The target is 8-oxo-dGTP diphosphatase.

Target sequence: MILVSAAIIRNTAGEILICQRGAGGSCAFLWEFPGGKQEAGETAADCLVRECREELGIEIDIVALIEQTSYTYPDNKIGLSFFAAQITGGVPQKSVHQEILWVRPAELLQYQFCPADTEIVGRLAQGE

Starting minibinder: QELSLEEKLEKIRKYGEHLSEESYEILIKIYGKETGKEDFLSFEEFKEAIEALKNGELPSEEAQEKLSDLVDFLREKYGDDFHKDKYSR

All structures and binding effects here come from computation, not experiment.

## Design 1: Ser88Asn

If the binder undergoes Ser88Asn, its complex is predicted to form about as readily. This loop serine rests against target Lys37, and asparagine, also small and polar, keeps that contact while reaching target Gly36. The starting binder remains the template, the best design so far, on which each new swap is made.

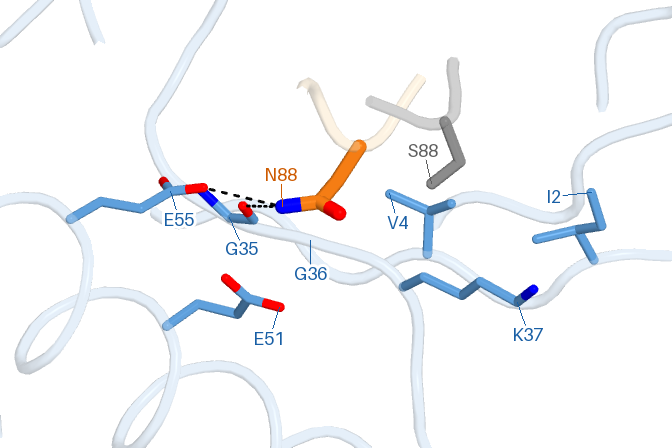
Ser88Asn, with the old side chain gray, the new one orange, and target residues including Gly36 and Lys37 blue. Dashes in these pictures mark polar contacts in a single prediction; the text goes by what most predictions agree on, which may be fewer bonds.

## Design 2: Lys77Ile

The Lys77Ile variant is computed to be affinity-neutral. The helix 4 lysine only grazes target Gln98 and isoleucine makes no lasting contact, so little seems to be lost. The template stands.

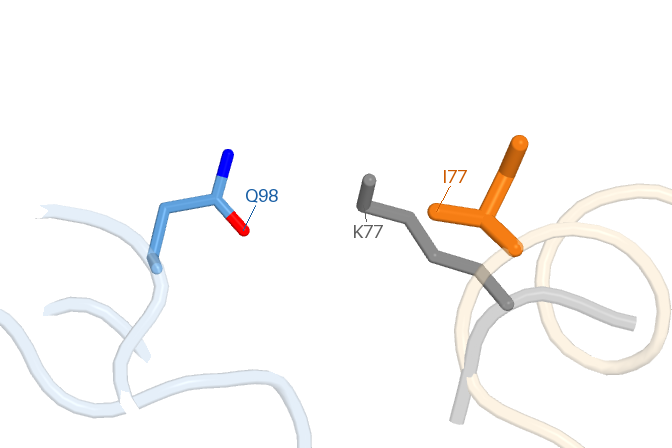
Lys77Ile with target Gln98.

## Design 3: Glu22Tyr and Leu27Phe

After Glu22Tyr and Leu27Phe, predicted binding deteriorates sharply. In the template's helix 2, Glu22 skims target Leu30 and Gln112, while Leu27 lies against target Phe29. The variant has no reliable placement and is dropped. A bulky ring may crowd Phe29, but either swap could be responsible.

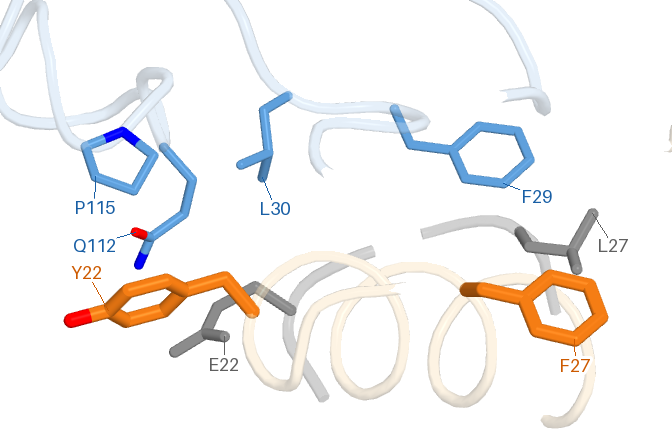
Glu22Tyr and Leu27Phe with target Phe29, Leu30 and Gln112.

## Design 4: Ser23Thr

Consider Ser23Thr, which is expected to worsen binding greatly. Binder Ser23, in helix 2, sits against target Ala28 and hydrogen-bonds to its backbone. Threonine keeps the hydroxyl yet gives no convincing complex, suggesting there is no room for its extra methyl. Serine stays.

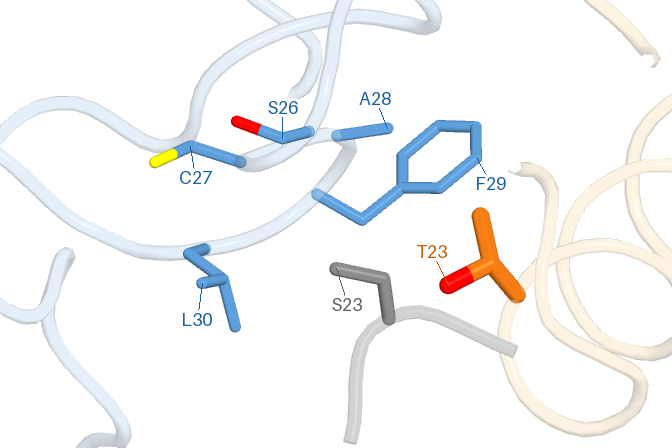
Ser23Thr with target Cys27, Ala28 and Phe29.

## Design 5: Ser23Leu and Tyr87Gln

Here is the call for Ser23Leu with Tyr87Gln: predicted binding is far down. Leucine cannot supply serine's hydrogen bond to target Ala28, and glutamine replaces a loop tyrosine that lies against target Arg21 and Val96. The variant cannot be placed with confidence and is discarded. Crowding at position 23 would fit the threonine result, though this pair does not isolate it.

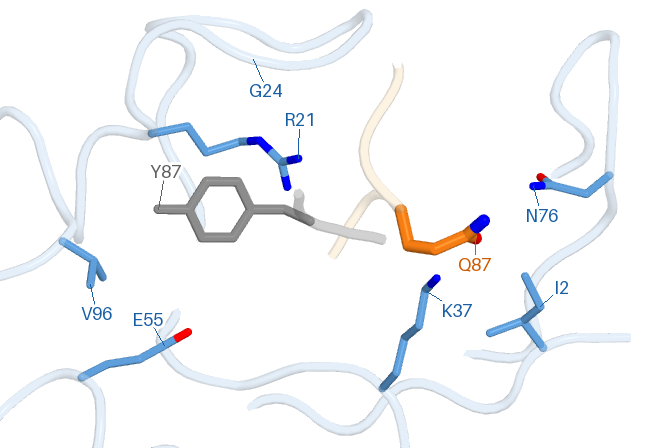
Tyr87Gln, laid onto the earlier pose, with target Arg21 and Val96.

## Design 6: Tyr15Met and Tyr87Arg

If the binder takes Tyr15Met and Tyr87Arg, the complex is expected to form less readily. In helix 1, methionine touches target Ala23 and Phe29 but loses tyrosine's hydrogen bond to the Ala23 backbone. The new arginine forms salt bridges with target Glu32 and Glu55 and a hydrogen bond to target His97, yet brings positive charge close to target Arg21. That repulsion or the lost bond may outweigh the gains. Neither swap is kept.

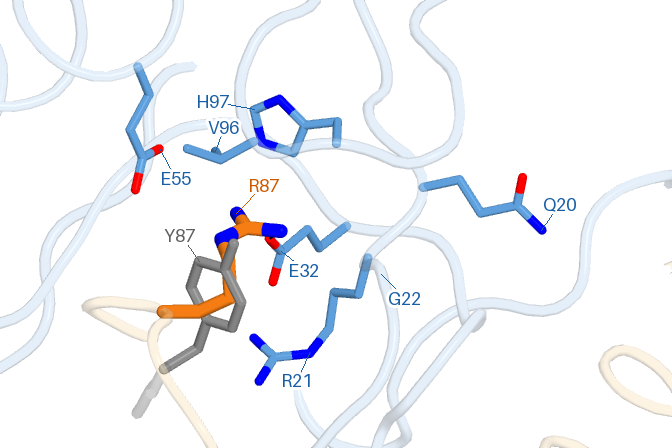
Tyr87Arg with target Arg21, Glu32, Glu55 and His97.

## Design 7: Tyr15Gln and Lys84Trp

The Tyr15Gln and Lys84Trp variant is modelled as strongly affinity-reducing. It removes the ring that meets target Ala23 and puts a large indole where the loop lysine brushes target Gly24 and Gly25. No dependable complex emerges, the two effects cannot be separated, and the template holds.

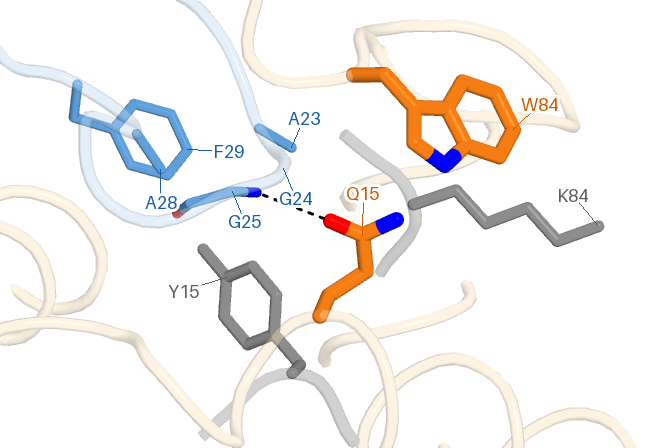
Tyr15Gln and Lys84Trp with target Ala23, Gly24 and Gly25.

## Design 8: Leu19Ala and Glu22His

After Leu19Ala and Glu22His, computed binding deteriorates. Both positions lose their faint contacts, Leu19 with target Ala28 and Glu22 with target Leu30 and Gln112. The binder shifts, making new contacts along target Ala23 to Gly25, while its Tyr15 and Ser23 lose their hydrogen bonds to the target backbone. Peripheral residues may therefore help align those bonds. The pair is set aside.

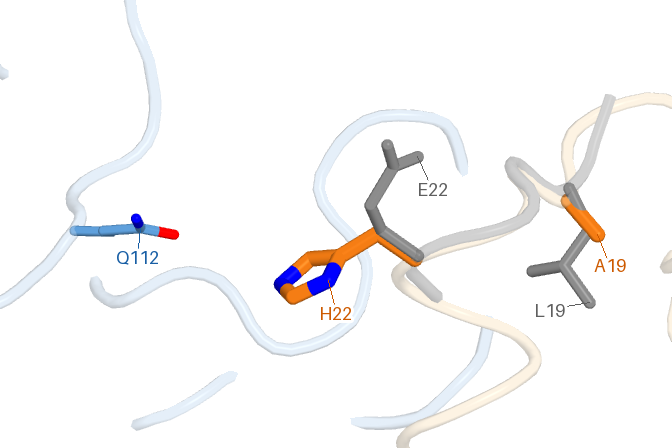
Leu19Ala and Glu22His with target Gln112, the old binder laid onto the new pose.

## Design 9: Tyr15Asp

Consider Tyr15Asp, which is predicted to worsen binding severely. Aspartate is probably too short to replace tyrosine's packing and hydrogen bond at target Ala23, and its charge would be costly to bury. The variant finds no trustworthy position, so tyrosine stays.

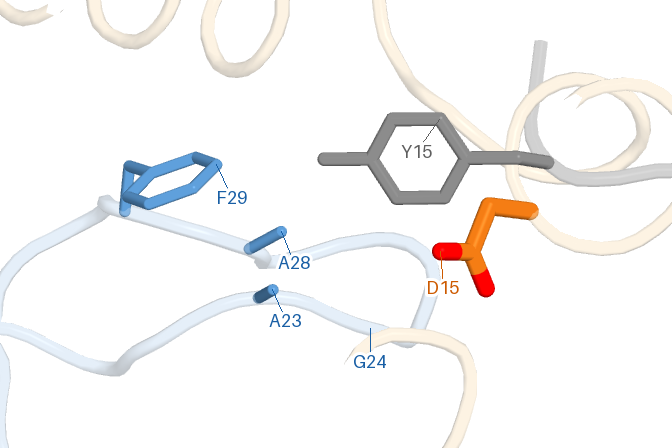
Tyr15Asp with target Ala23, Gly24 and Phe29.

## Design 10: Tyr87Gln

The call for Tyr87Gln alone: predicted binding is up. Glutamine still lies against target Arg21 but gives up tyrosine's packing and backbone hydrogen bond at target Val96. Nearby, binder Asp85 now reaches target Gly24, and the backbone of binder Ser88 hydrogen-bonds to target Lys37. A slimmer, neutral side chain may let the loop settle. This becomes the template, and it points to Ser23Leu as the likely problem in design 5.

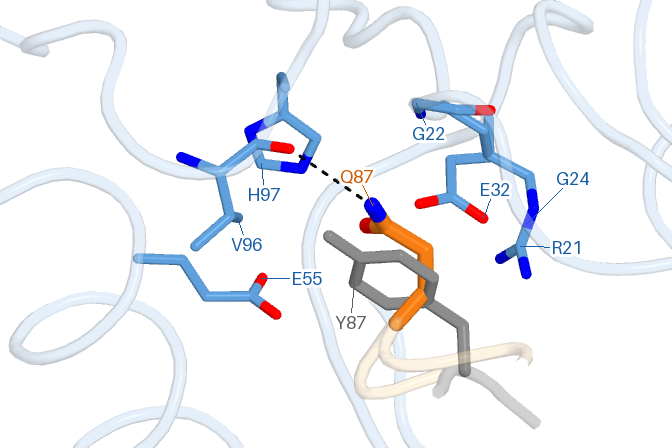
Tyr87Gln with target Arg21, Gly24 and Val96.

## Design 11: Leu27Tyr and Asp85Asn

If the binder undergoes Leu27Tyr and Asp85Asn, the complex is predicted to form far less readily. Asparagine lacks the charge for the salt bridge to target Arg21, and tyrosine again puts a ring where leucine meets target Phe29. Either could explain why no credible complex appears. Both are dropped.

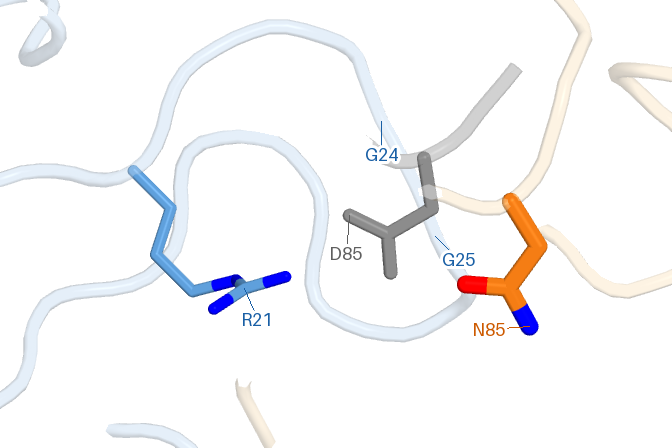
Asp85Asn with target Arg21, Gly24 and Gly25.

## Design 12: Tyr15Arg and Gln87Phe

The Tyr15Arg and Gln87Phe variant is computed to be strongly affinity-reducing. It puts a flexible, charged chain where tyrosine meets target Ala23 and returns a ring to the position beside target Arg21. Its placement is uncertain, and earlier results make both swaps plausible causes. The template is unchanged.

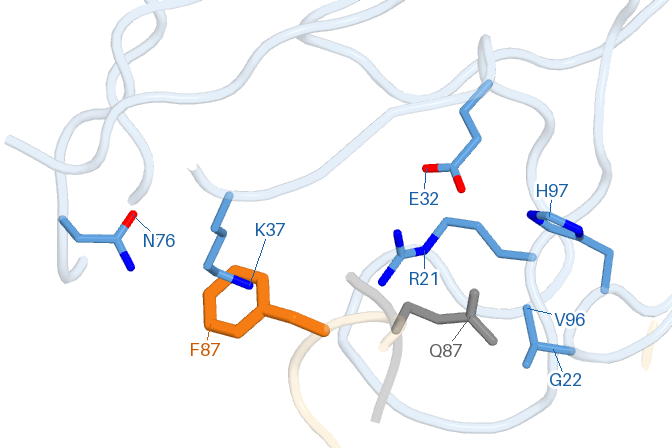
Gln87Phe, laid onto the earlier pose, with target Arg21 and Val96.

## Design 13: Phe82Thr

After Phe82Thr, modelled binding deteriorates. The phenylalanine only skims target Ala23 and Gly24, and threonine holds no contact. Yet binder Asp85 also loses target Gly24, and binder Ser88 loses its backbone bonds to target Lys37. The ring may brace the loop, and it is retained.

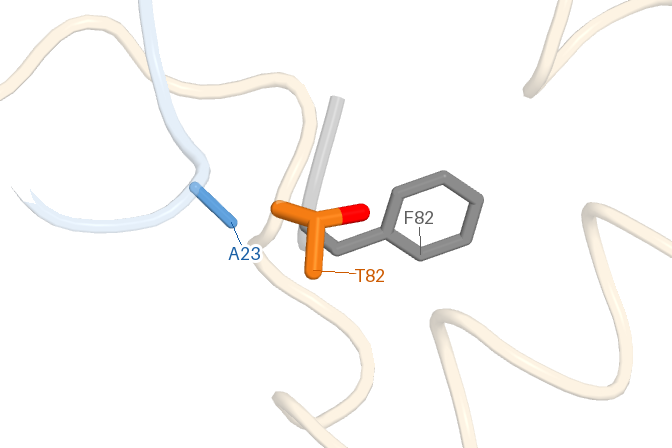
Phe82Thr with target Ala23.

## Design 14: Tyr78Phe

Consider Tyr78Phe, which is expected to leave binding much as it is. This helix 4 ring still presses on target Ala23 and Phe29 but loses its hydrogen bond to target Gln98, suggesting that the ring matters more than the hydroxyl. The template keeps tyrosine.

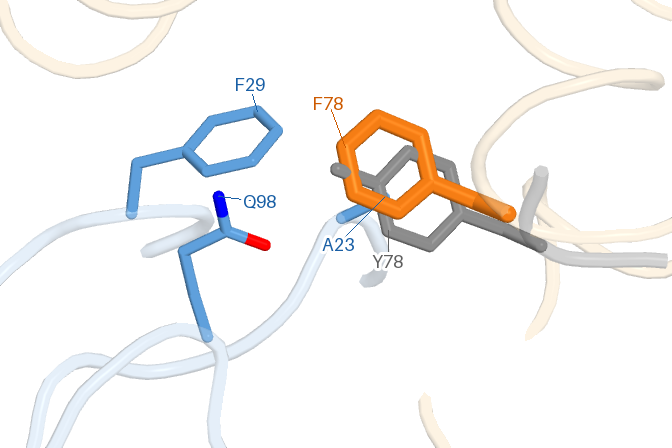
Tyr78Phe with target Ala23, Phe29 and Gln98.

## Design 15: Ile26Val

The call for Ile26Val: predicted binding is flat. The smaller valine still meets target Phe29. Binder Ser20 gains a backbone hydrogen bond with target Ser26 and binder Glu22 settles against target Leu30, while binder Tyr78 loses its bond to target Gln98. These changes may cancel out, and the swap is not kept.

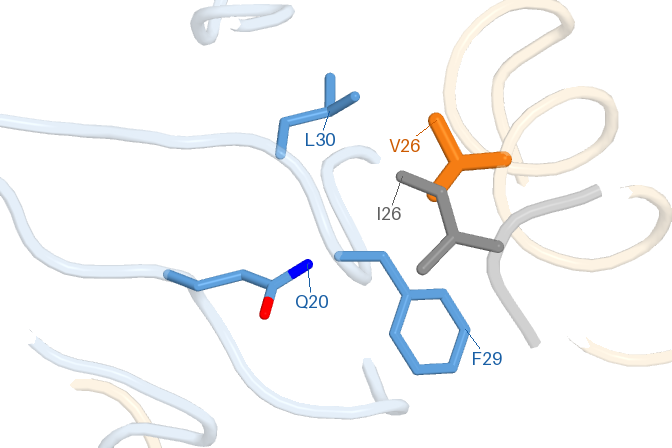
Ile26Val with target Gln20, Phe29 and Leu30.

## Design 16: Ser23Pro and Arg89Phe

If the binder takes Ser23Pro and Arg89Phe, the complex is expected to form much less readily. Proline removes the hydroxyl that bonds to target Ala28 and may distort helix 2. The template's Arg89 forms salt bridges with target Glu32 and Asp117, bonds to the backbone of target Phe33, and lies against target Val4 and Gly35. A phenyl ring cannot make those polar links. The variant has no reliable placement, either swap could be the cause, and both are discarded.

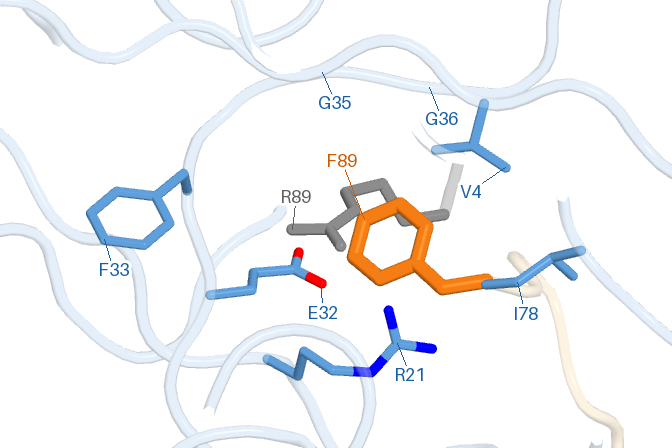
Arg89Phe, laid onto the earlier pose, with target Val4, Glu32 and Phe33.

## Design 17: Ile26Glu and His83Tyr

The Ile26Glu and His83Tyr variant is predicted to be affinity-enhancing. Glutamate keeps the contact with target Phe29 and adds a hydrogen bond to target Gln20, so its hydrocarbon stem and polar tip appear to suit this spot. Tyrosine just brushes target Gly25, where histidine has no lasting contact, and binder Ser88 loses a hydrogen bond to target Glu51. Neither swap is tested alone, and both enter the template.

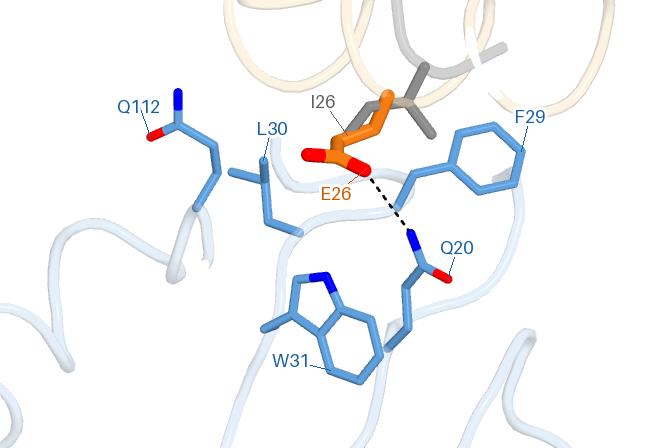
Ile26Glu with target Gln20, Phe29 and Gln112.

## Design 18: Lys77Gly

After Lys77Gly, predicted binding improves. The faint contact with target Gln98 disappears, while binder Glu25 and Glu26, over in helix 2, gain hydrogen bonds to target Gln112. Isoleucine here makes little difference on an earlier template, so removing the charge is probably not enough. Glycine may allow a small adjustment between helices, though local contacts do not explain the gain. The swap is carried forward.

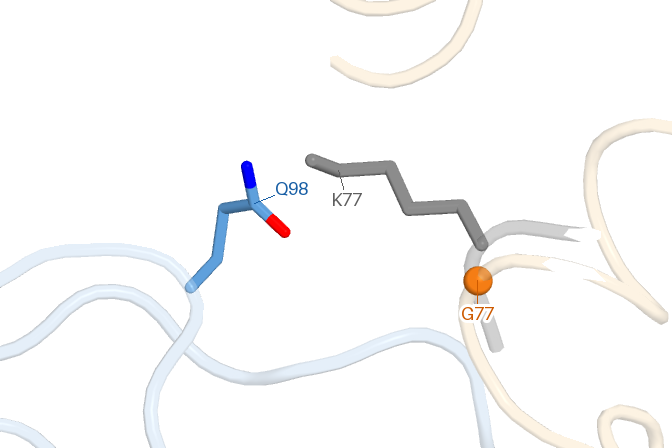
Lys77Gly with target Gln98.

## Design 19: Phe82Asp

Consider Phe82Asp, which is computed to worsen binding greatly. In place of the ring's light contact with target Ala23 and Gly24, aspartate hydrogen-bonds to target Ser26, and the binder sits in a different pose. As with threonine, losing the ring may leave the loop unsupported. Phenylalanine stays.

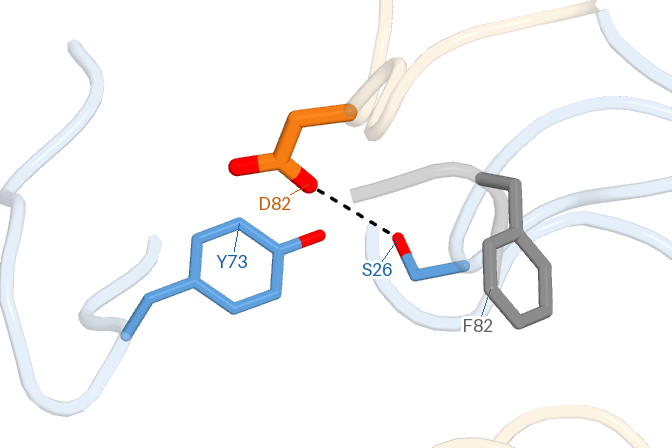
Phe82Asp with target Ser26 and Tyr73, the old binder laid onto the new pose.

## The best design

Design 18 is the best overall. It carries Ile26Glu, Lys77Gly, His83Tyr and Tyr87Gln, has a confidently modelled interface, and is predicted to bind far better than the starting binder.

Final sequence: QELSLEEKLEKIRKYGEHLSEESYEELIKIYGKETGKEDFLSFEEFKEAIEALKNGELPSEEAQEKLSDLVDFLREGYGDDFYKDKQSR

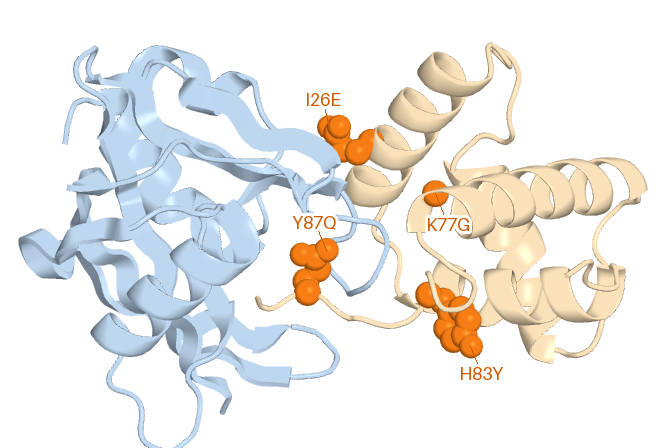
The whole final complex, with the target pale blue, the binder pale orange, and side chains that differ from the start as orange spheres.

## What this target wants

The predictions favor a close fit around target Ala23, Ala28 and Phe29. Binder Tyr15 and Ser23 hydrogen-bond to the backbone there, and every design that replaces either fares worse, even with threonine for serine. Binder Leu27, Ile30 and an aromatic ring at 78 supply hydrophobic contact with target Phe29. At binder position 26, the favored design has a glutamate that touches the same ring while reaching target Gln20 and Gln112, and glycine is preferred over lysine at 77.

In the binder's terminal loop, the predictions favor complementary charges, with Asp85 facing target Arg21 and Arg89 facing target Glu32 and Asp117, although neither is swapped alone. Glutamine does better than tyrosine at binder position 87, apparently letting the Ser88 backbone engage target Lys37. Binder Phe82 is worth keeping despite its scant contact.

The clearest things to avoid in the binder are added bulk at 23, aspartate at 15 and small polar residues at 82. Rings at 27, positive charge at 87, and changing 19 and 22 together also look unfavorable, though that evidence comes only from paired swaps.